Side-chain changes in a minibinder against a Mytilus fibrinogen C-terminal domain-containing protein

The target, a fibrinogen C-terminal domain-containing protein from Mytilus: MPTEYRGKAYSNLPRECDDLLNSTTGVYTIYPDGLHPVQVYCIMANGEQWTVIQRRFNGYVTFDRTWDEYRKGFGSVSGEYWLGNENIHQISSSTSHKLSIYLEDFTGKFAYANYSVFDLGDQYRKYQLRIDRFTGTSGLSMYRIFLIFLTFPNSWI

The starting binder, 64 residues long: MAILFIKDLDGKILDSKASMLLNKEVREYVYKLVKENPDIELVEDNGYYISIKDDKYIYQYLFI

Here is the predicted structure of the unmutated complex.
């Protein structure tokens, strides 16, 4: 029964938040390469299941990091974190993805920036970032698989 | 790495661009712009982003 076992092992593992069933917003385990577990924060809103690749809201985690730290990821999924360029590459290279950026200051003022083209290249291309087809403020478009949450506390000034 | 937001003076995002430069390199570039151009004003640098402006636009460099 090796073929059935191999199919089950690969076909049932969620690679990103969009692969999860019956989910509420919170921390989940995903398998970006289909094999290795990675913890991630997922936002479930409007019937969509967003993979959070970055969270910032209190300044506890420094983002002045090395190339290798950005490649592997850093921080804590329960707080501020970067998912890791390799994980993001594995997710964004398998299917078409979009990026949404949410920005909020301490006064509650917020903005959205959306890109319907989002891709991160492999390590040999130094994780070259591609974003395009920007829209602001309005509506998430056809593919809502990545989300960056960026909260910038003005009280730190 | 950074994402540049180009905003009108009311803060509405008009356009955006991305850079793969290290955050240090982006910061150096932005401060050079401010130093060399008297019409450009530094608005804010809080470690999460740098904002500069001219008569028409706000240029906000968000560090990722």
């Amino acid at each position: 029964m090796p073929t059935e076992y191999r199919g089950k092992a690969y076909s049932n593992l969620p690679r990103e938040c969009d692969d999860l069933l019956n989910s509420t917003t919170g921390v989940y385990t995903i398998y970006p390469d289909g094999l290795h577990p990675v913890q991630v924060y997922c936002i479930m809103a409007n019937g969509e299941q967003w993979t959070v690749i970055q969270r910032r809201f209190n300044g506890y985690v420094t983002f002045d990091r090395t190339w290798d730290e950005y490649r592997k990821g850093f921080g804590s999924v329960s707080g501020e974190y970067w998912l890791g360029n390799e994980n993001i590459h594995q997710i964004s290279s398998s299917t078409s993805h979009k990026l949404s950026i949410y920005l909020e200051d301490f006064t509650g003022k917020f903005a959205y920036a959306n890109y319907s083209v989002f891709d991160l290249g492999d390590q040999y291309r130094k994780y070259q970032l591609r974003i395009d087809r920007f829209t602001g403020t309005s509506g998430l478009s056809m593919y809502r698989i990545f989300l960056i949450f960026l909260t910038f506390p003005n009280s730190w000034i | 790495m950074a994402i540049l937001f180009i905003k009108d003076l009311d803060g509405k995002i008009l356009d955006s661009k991305a850079s793969m430069l290290l955050n240090k390199e982006v910061r150096e570039y932005v401060y050079k712009l401010v130093k060399e151009n008297p019409d450009i004003e530094l608005v804010e640098d809080n470690g999460y982003y740098i904002s500069i402006k001219d008569d028409k636009y706000i240029y906000q460099y968000l560090f990722i």

The site on the target combines strand residues such as Arg56, Tyr115, Leu129, Ile131 and Phe146, the helical Trp67 and Tyr70, and loops around Asp64 and from Thr137 to Tyr143. All structures and binding effects here are computed estimates that only experiment could confirm. Each candidate is built on, and compared with, the best design so far, the incumbent. At first this is the starting binder, which cannot be placed on the target with confidence.

1. F5W/I64K lowers predicted affinity. It enlarges an aromatic residue in the binder's first strand and puts a positive side chain at the C-terminus. Neither version has a reliable pose, so no contact explains the loss.

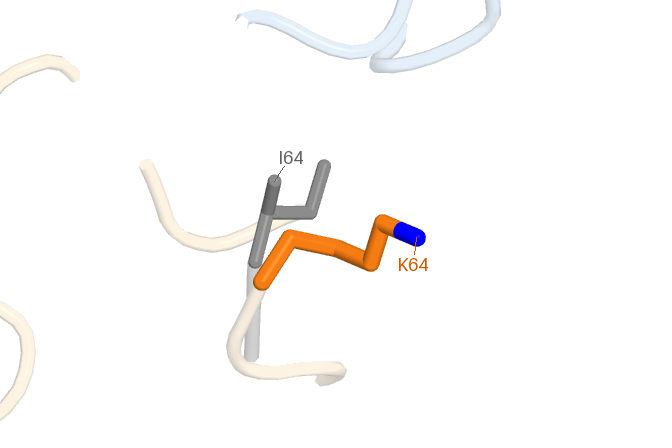
I64K with the old binder laid onto the new pose, old side chain gray and new orange; target residues, blue in these close-ups, are too distant to be drawn. In every panel, a dashed line is a polar contact in that particular model; the text follows the consensus of the predictions, so the two can differ.

2. With F5R/Y49M, predicted binding is weaker. The binder trades rings in its first and fourth strands for flexible side chains, one of them charged. Its placement remains uncertain, and neither change can be singled out.

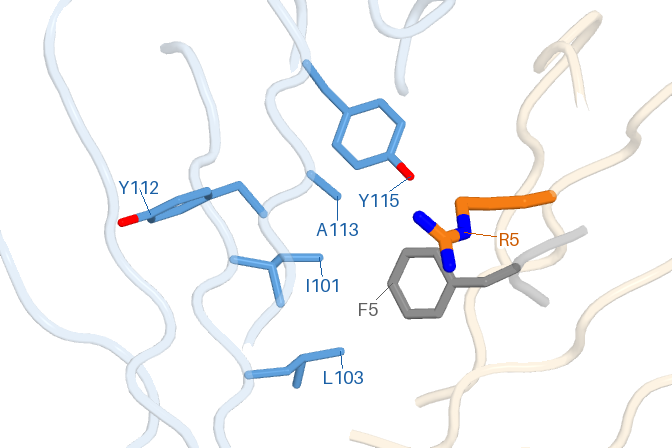
F5R with target residues Ile101, Leu103, Tyr112, Ala113 and Tyr115.

3. I3W/F5V sends computed binding down. The pair shifts bulk from position 5 to position 3 along one face of the binder's first strand, without yielding a dependable pose.

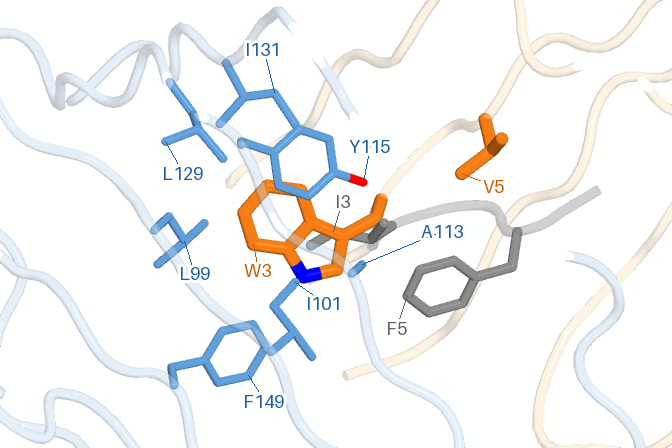
I3W/F5V with target residues including Ile101, Tyr115, Leu129 and Ile131.

4. S16L is predicted to destabilize the complex. A small hydroxyl-bearing side chain in the binder's second strand becomes larger and nonpolar. The loss belongs to this change alone, but the pose is too uncertain to show why.

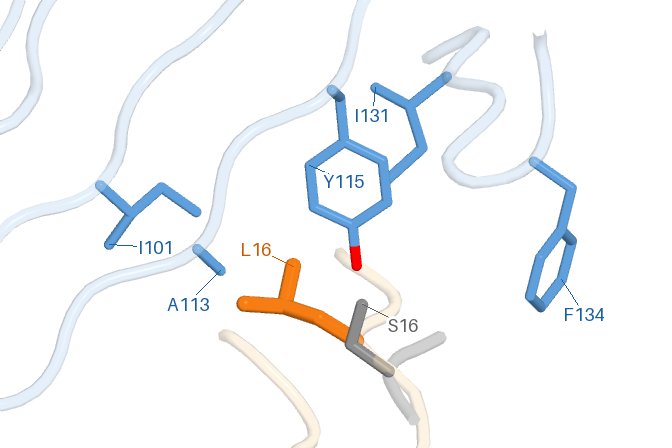
S16L with target residues Ile101, Ala113, Tyr115, Ile131 and Phe134.

5. For F5Y/S16I, predicted affinity is lower. The binder gains a hydroxyl on the ring at 5 and a branched hydrocarbon at 16, and still finds no convincing position on the target.

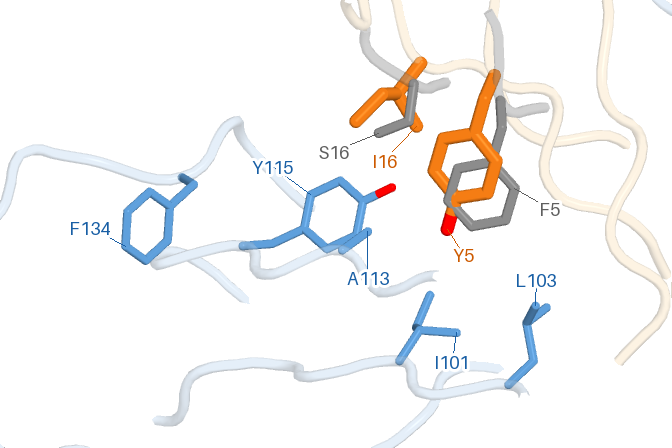
F5Y/S16I with target residues Ile101, Leu103, Ala113, Tyr115 and Phe134.

6. S16E/K32E leaves computed binding essentially unchanged. It adds acidic groups to the binder's second strand and its helix. With no trustworthy pose and possibly offsetting effects, this says little about either site, and the incumbent stays.

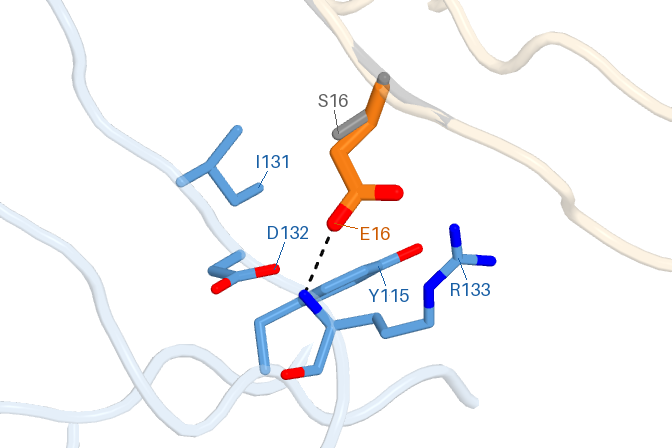
S16E, with the old binder laid onto the new pose, and target residues Tyr115, Ile131, Asp132 and Arg133.

7. Predicted binding is weaker with S16F. The pose is again unresolved, but the aromatic ring follows leucine in suggesting that hydrophobic bulk is unwelcome at binder position 16.

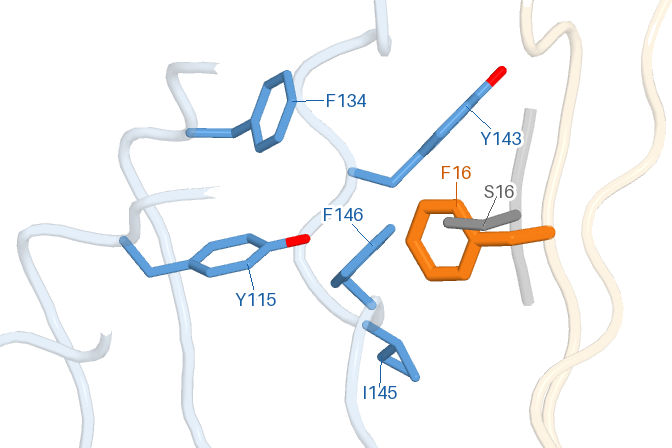
S16F with target residues Tyr115, Phe134, Tyr143, Ile145 and Phe146.

8. N23Q makes predicted affinity much higher. The binder now adopts a well-defined pose, with Gln23 in its helix resting against the target's Asp64. Glutamine keeps the amide and adds a methylene, which may supply the necessary reach; it also generally suits a helix better than asparagine. This modest contact hardly explains so large a gain by itself. The candidate becomes the incumbent.

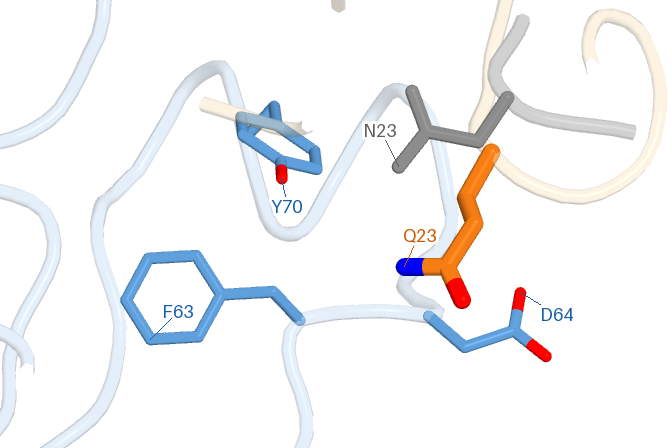
N23Q with target residues Phe63, Asp64 and Tyr70.

9. L9K/Y48F is predicted to stabilize the complex. Binder loop position 9 makes no persistent target contact as either residue. In another loop, Tyr48 lies against the target's Arg56, Phe152 and Pro153 and hydrogen-bonds to the Gly59 backbone. Phe48 keeps that packing and replaces the bond with close contact to Gly59, while binder Leu22 picks up target Tyr70. The hydroxyl seems dispensable, though the gain cannot be divided between the changes. Both are carried forward.

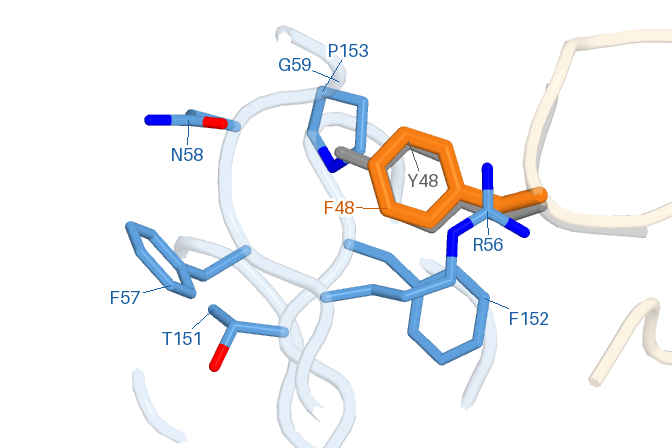
Y48F with target residues including Arg56, Gly59, Phe152 and Pro153.

10. Computed binding goes down with E44R. Glu44, in the binder's third strand, hydrogen-bonds to the target's Asn154, whereas arginine only grazes it. Binder Phe48 also loses target Gly59. Replacing a hydrogen-bond acceptor with a longer, positive donor plausibly spoils the local fit.

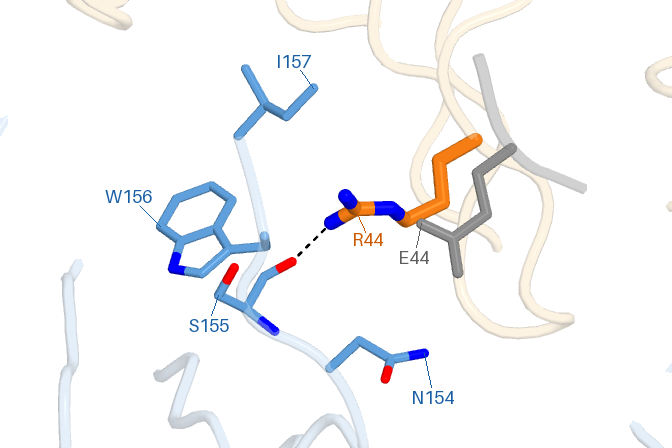
E44R with target residues Asn154, Ser155, Trp156 and Ile157.

11. With A18V, predicted binding is far weaker. Ala18, in the binder's second strand, sits against the target's Leu129 and Ile131, and with valine the whole pose becomes unreliable. Valine is hydrophobic and suits strands, so the likely trouble is size: the fit appears to leave room for little more than a methyl group.

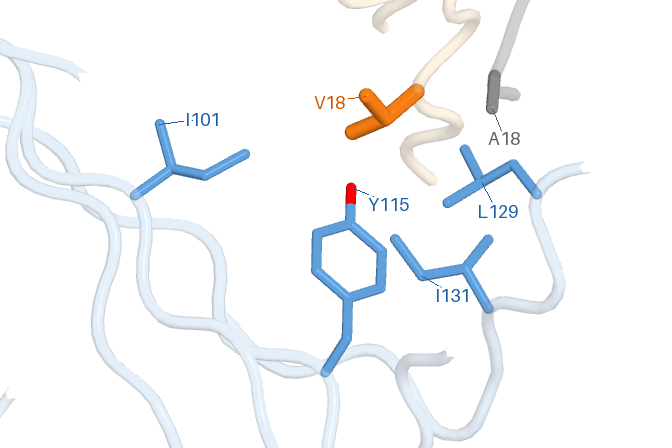
A18V with target residues Ile101, Tyr115, Leu129 and Ile131.

12. S16I, on its own, makes predicted affinity much lower. Binder Ser16 both touches and hydrogen-bonds to the target's Tyr115; isoleucine still touches the ring but can bond only through its backbone. Binder Ile3 loses target Ile131, and binder Met20 loses target Trp67 and Tyr127. A new hydrogen bond from binder Gln60 to target Trp156 does not compensate. Losing the hydroxyl and adding nonpolar bulk probably disturbs how the strand sits, consistent with the earlier leucine and phenylalanine results.

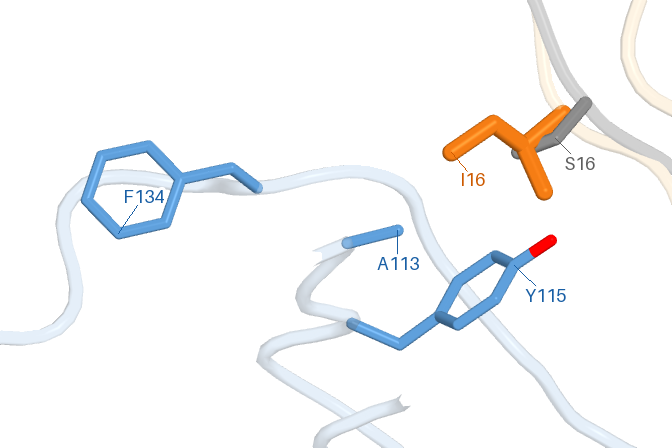
S16I with target residues Ala113, Tyr115 and Phe134.

13. G11L/F63Y raises computed binding. Binder Gly11 has no lasting target contact, but Leu11 lies against the target's Ser141 and forms a backbone-to-backbone hydrogen bond with Gly139. Position 63, in the binder's fifth strand, keeps its backbone bond to target Arg56. Elsewhere, binder Lys7 bonds to the target's Leu140 backbone, and binder Phe48 and Tyr49 gain target Phe146 and Tyr143. Binder Phe5 loses target Trp156, Met20 loses Tyr127, and Glu44 loses its bond to Asn154. Leucine may help by steadying a flexible loop against the target, although its effect is not isolated. Both changes enter the incumbent.

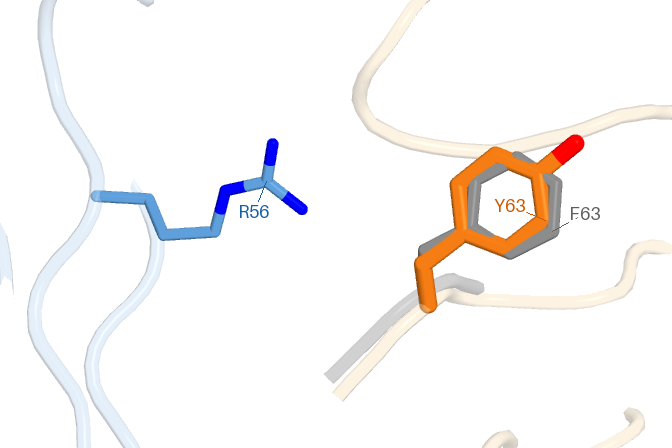
F63Y with target residue Arg56.

14. L11G/Y63L is predicted to destabilize the complex severely. Restoring glycine to the binder loop removes its contacts with target Gly139 and Ser141, while Leu63 retains the backbone bond to target Arg56. The pose shifts: binder Lys7, Ile3 and Met20 lose target Leu140, Ile131 and Trp67, respectively, and new contacts such as binder Gln23 on target Phe63 do not make up for it. This supports a role for Leu11, but removing the ring at binder position 63 could also matter.

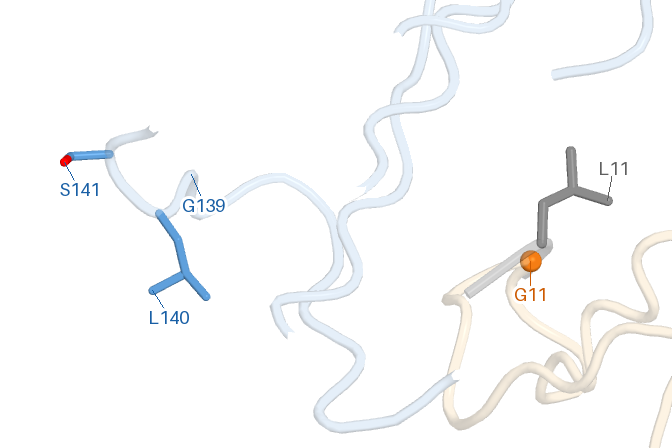
L11G with target residues Gly139, Leu140 and Ser141.

15. Predicted affinity is about level with G47N. This binder loop residue bonds to the target's Arg56 through its backbone, which asparagine does as well as glycine, probably explaining the tolerance. Binder Ile64 gains target Trp82 but loses its backbone bond to target Tyr70. The incumbent keeps Gly47.

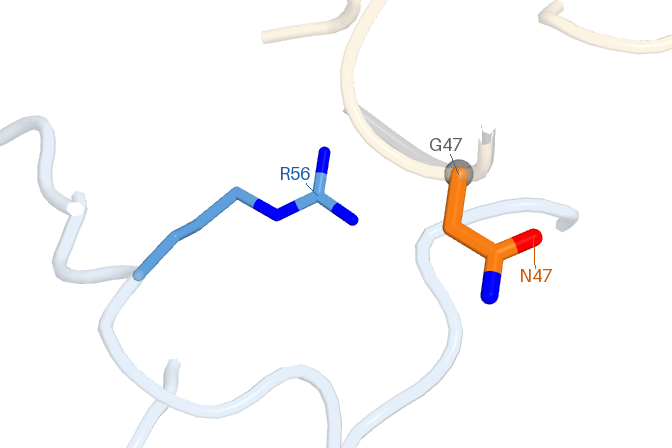
G47N with target residue Arg56.

16. L22F/E44K sends computed binding sharply down. Leu22, in the loop before the binder's helix, fits against the target's Thr66, Trp67 and Tyr70; the larger, flatter phenylalanine keeps only Tyr70. Binder Glu44 by now merely brushes target Ser141 and Met142, and lysine instead bonds to the target's Ser155 backbone. The pose moves, bringing binder Phe48 and Tyr49 against the target's C-terminal stretch while Lys7 and Leu11 lose their hold on target residues 139 to 141. Either change could drive the shift.

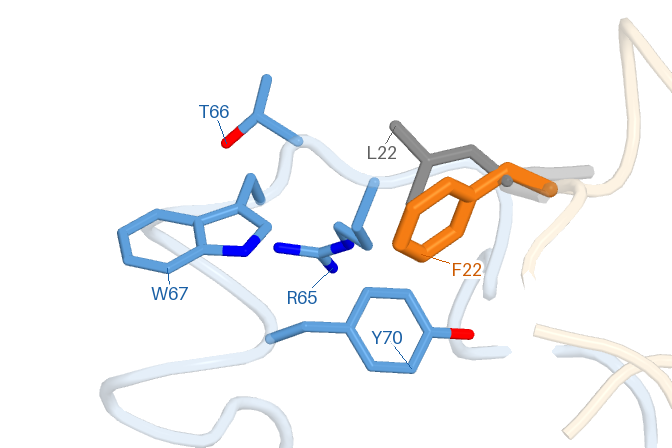
L22F with target residues Arg65, Thr66, Trp67 and Tyr70.

17. For M1V/I64M, predicted binding is much weaker. In the incumbent, Met1 lies against the target's Trp67 and Trp82, while Ile64 touches target Ile148 and bonds through its backbone to target Tyr70. Changing both ends leaves no credible pose. Valine may lack methionine's reach toward the tryptophans, but the change at 64 could equally be responsible.

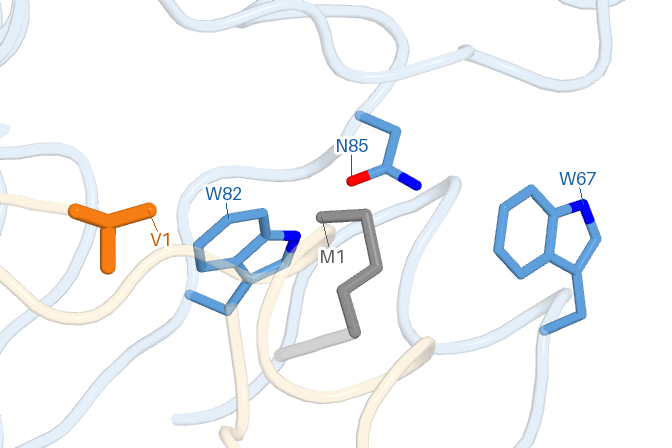
M1V, with the variant laid onto the earlier design's pose, and target residues Trp67, Trp82 and Asn85.

18. E44Y/I64Y lowers predicted affinity greatly. Binder Tyr44 settles against target Met142, which glutamate only skims. Binder Tyr64 keeps isoleucine's contacts and adds target Trp82, Leu129 and Phe146. However, binder Met1 loses target Trp82 while gaining Tyr70, and binder Phe48 loses target Phe146. The ring at 64 may be displacing its neighbors from surfaces they already cover, though a cost from Tyr44 cannot be excluded.

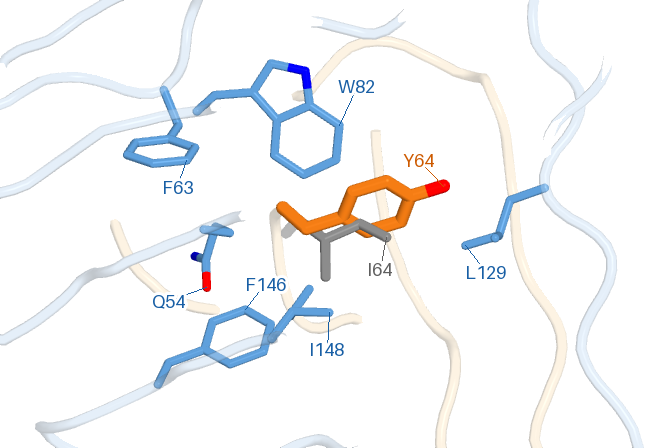
I64Y with target residues Gln54, Phe63, Trp82, Leu129, Phe146 and Ile148.

The best design is candidate 13, carrying L9K/G11L/N23Q/Y48F/F63Y. Its predicted binding is far stronger than that of the starting binder, and its interface is modelled with confidence.

Its sequence: MAILFIKDKDLKILDSKASMLLQKEVREYVYKLVKENPDIELVEDNGFYISIKDDKYIYQYLYI

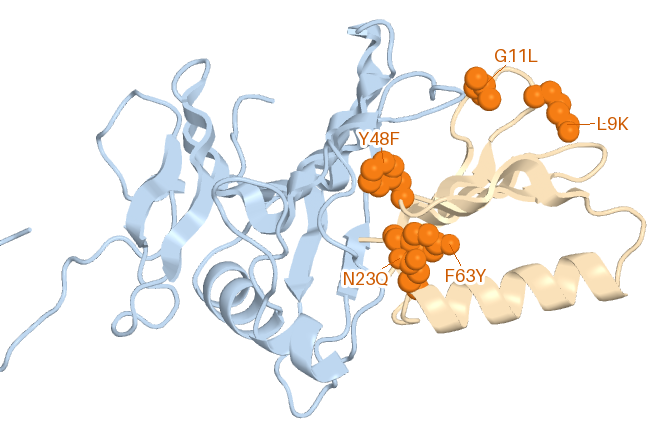
The whole final complex, target pale blue and binder pale orange, with side chains that differ from the start as orange spheres.

Against this target, the predictions favor closely fitted hydrophobic side chains bordered by hydrogen bonds. The clearest preferences, each shown by a single change, are for glutamine at binder position 23 beside target Asp64, a small alanine at 18 against target Leu129 and Ile131, and serine at 16 bonding to target Tyr115.

Around them, the modelled interface uses the binder's aliphatic Met1, Met20 and Leu22 to cover target Trp67, and its Ile3, Ile13, Leu62 and Ile64 to meet target Ile131, Phe134, Phe146 and Ile148, respectively. Binder Lys7 and Leu11 hold the target loop from Gly139 to Ser141, while Lys7, Tyr49 and Gln60 engage target Tyr143. Target Arg56 takes the ring of binder Phe48 and backbone bonds from binder positions 47 and 63. The support for Lys9, Leu11, Phe48 and Tyr63 comes only from paired changes, and several other contact residues are never varied.

The predictions argue against added bulk at binder position 18, large nonpolar residues at 16 and arginine at 44. Less certainly, they disfavor larger rings replacing the aliphatic residues at 22 and 64, a shorter side chain at 1 and a return to glycine at 11. An added contact appears to help only when the rest of the interface stays well seated.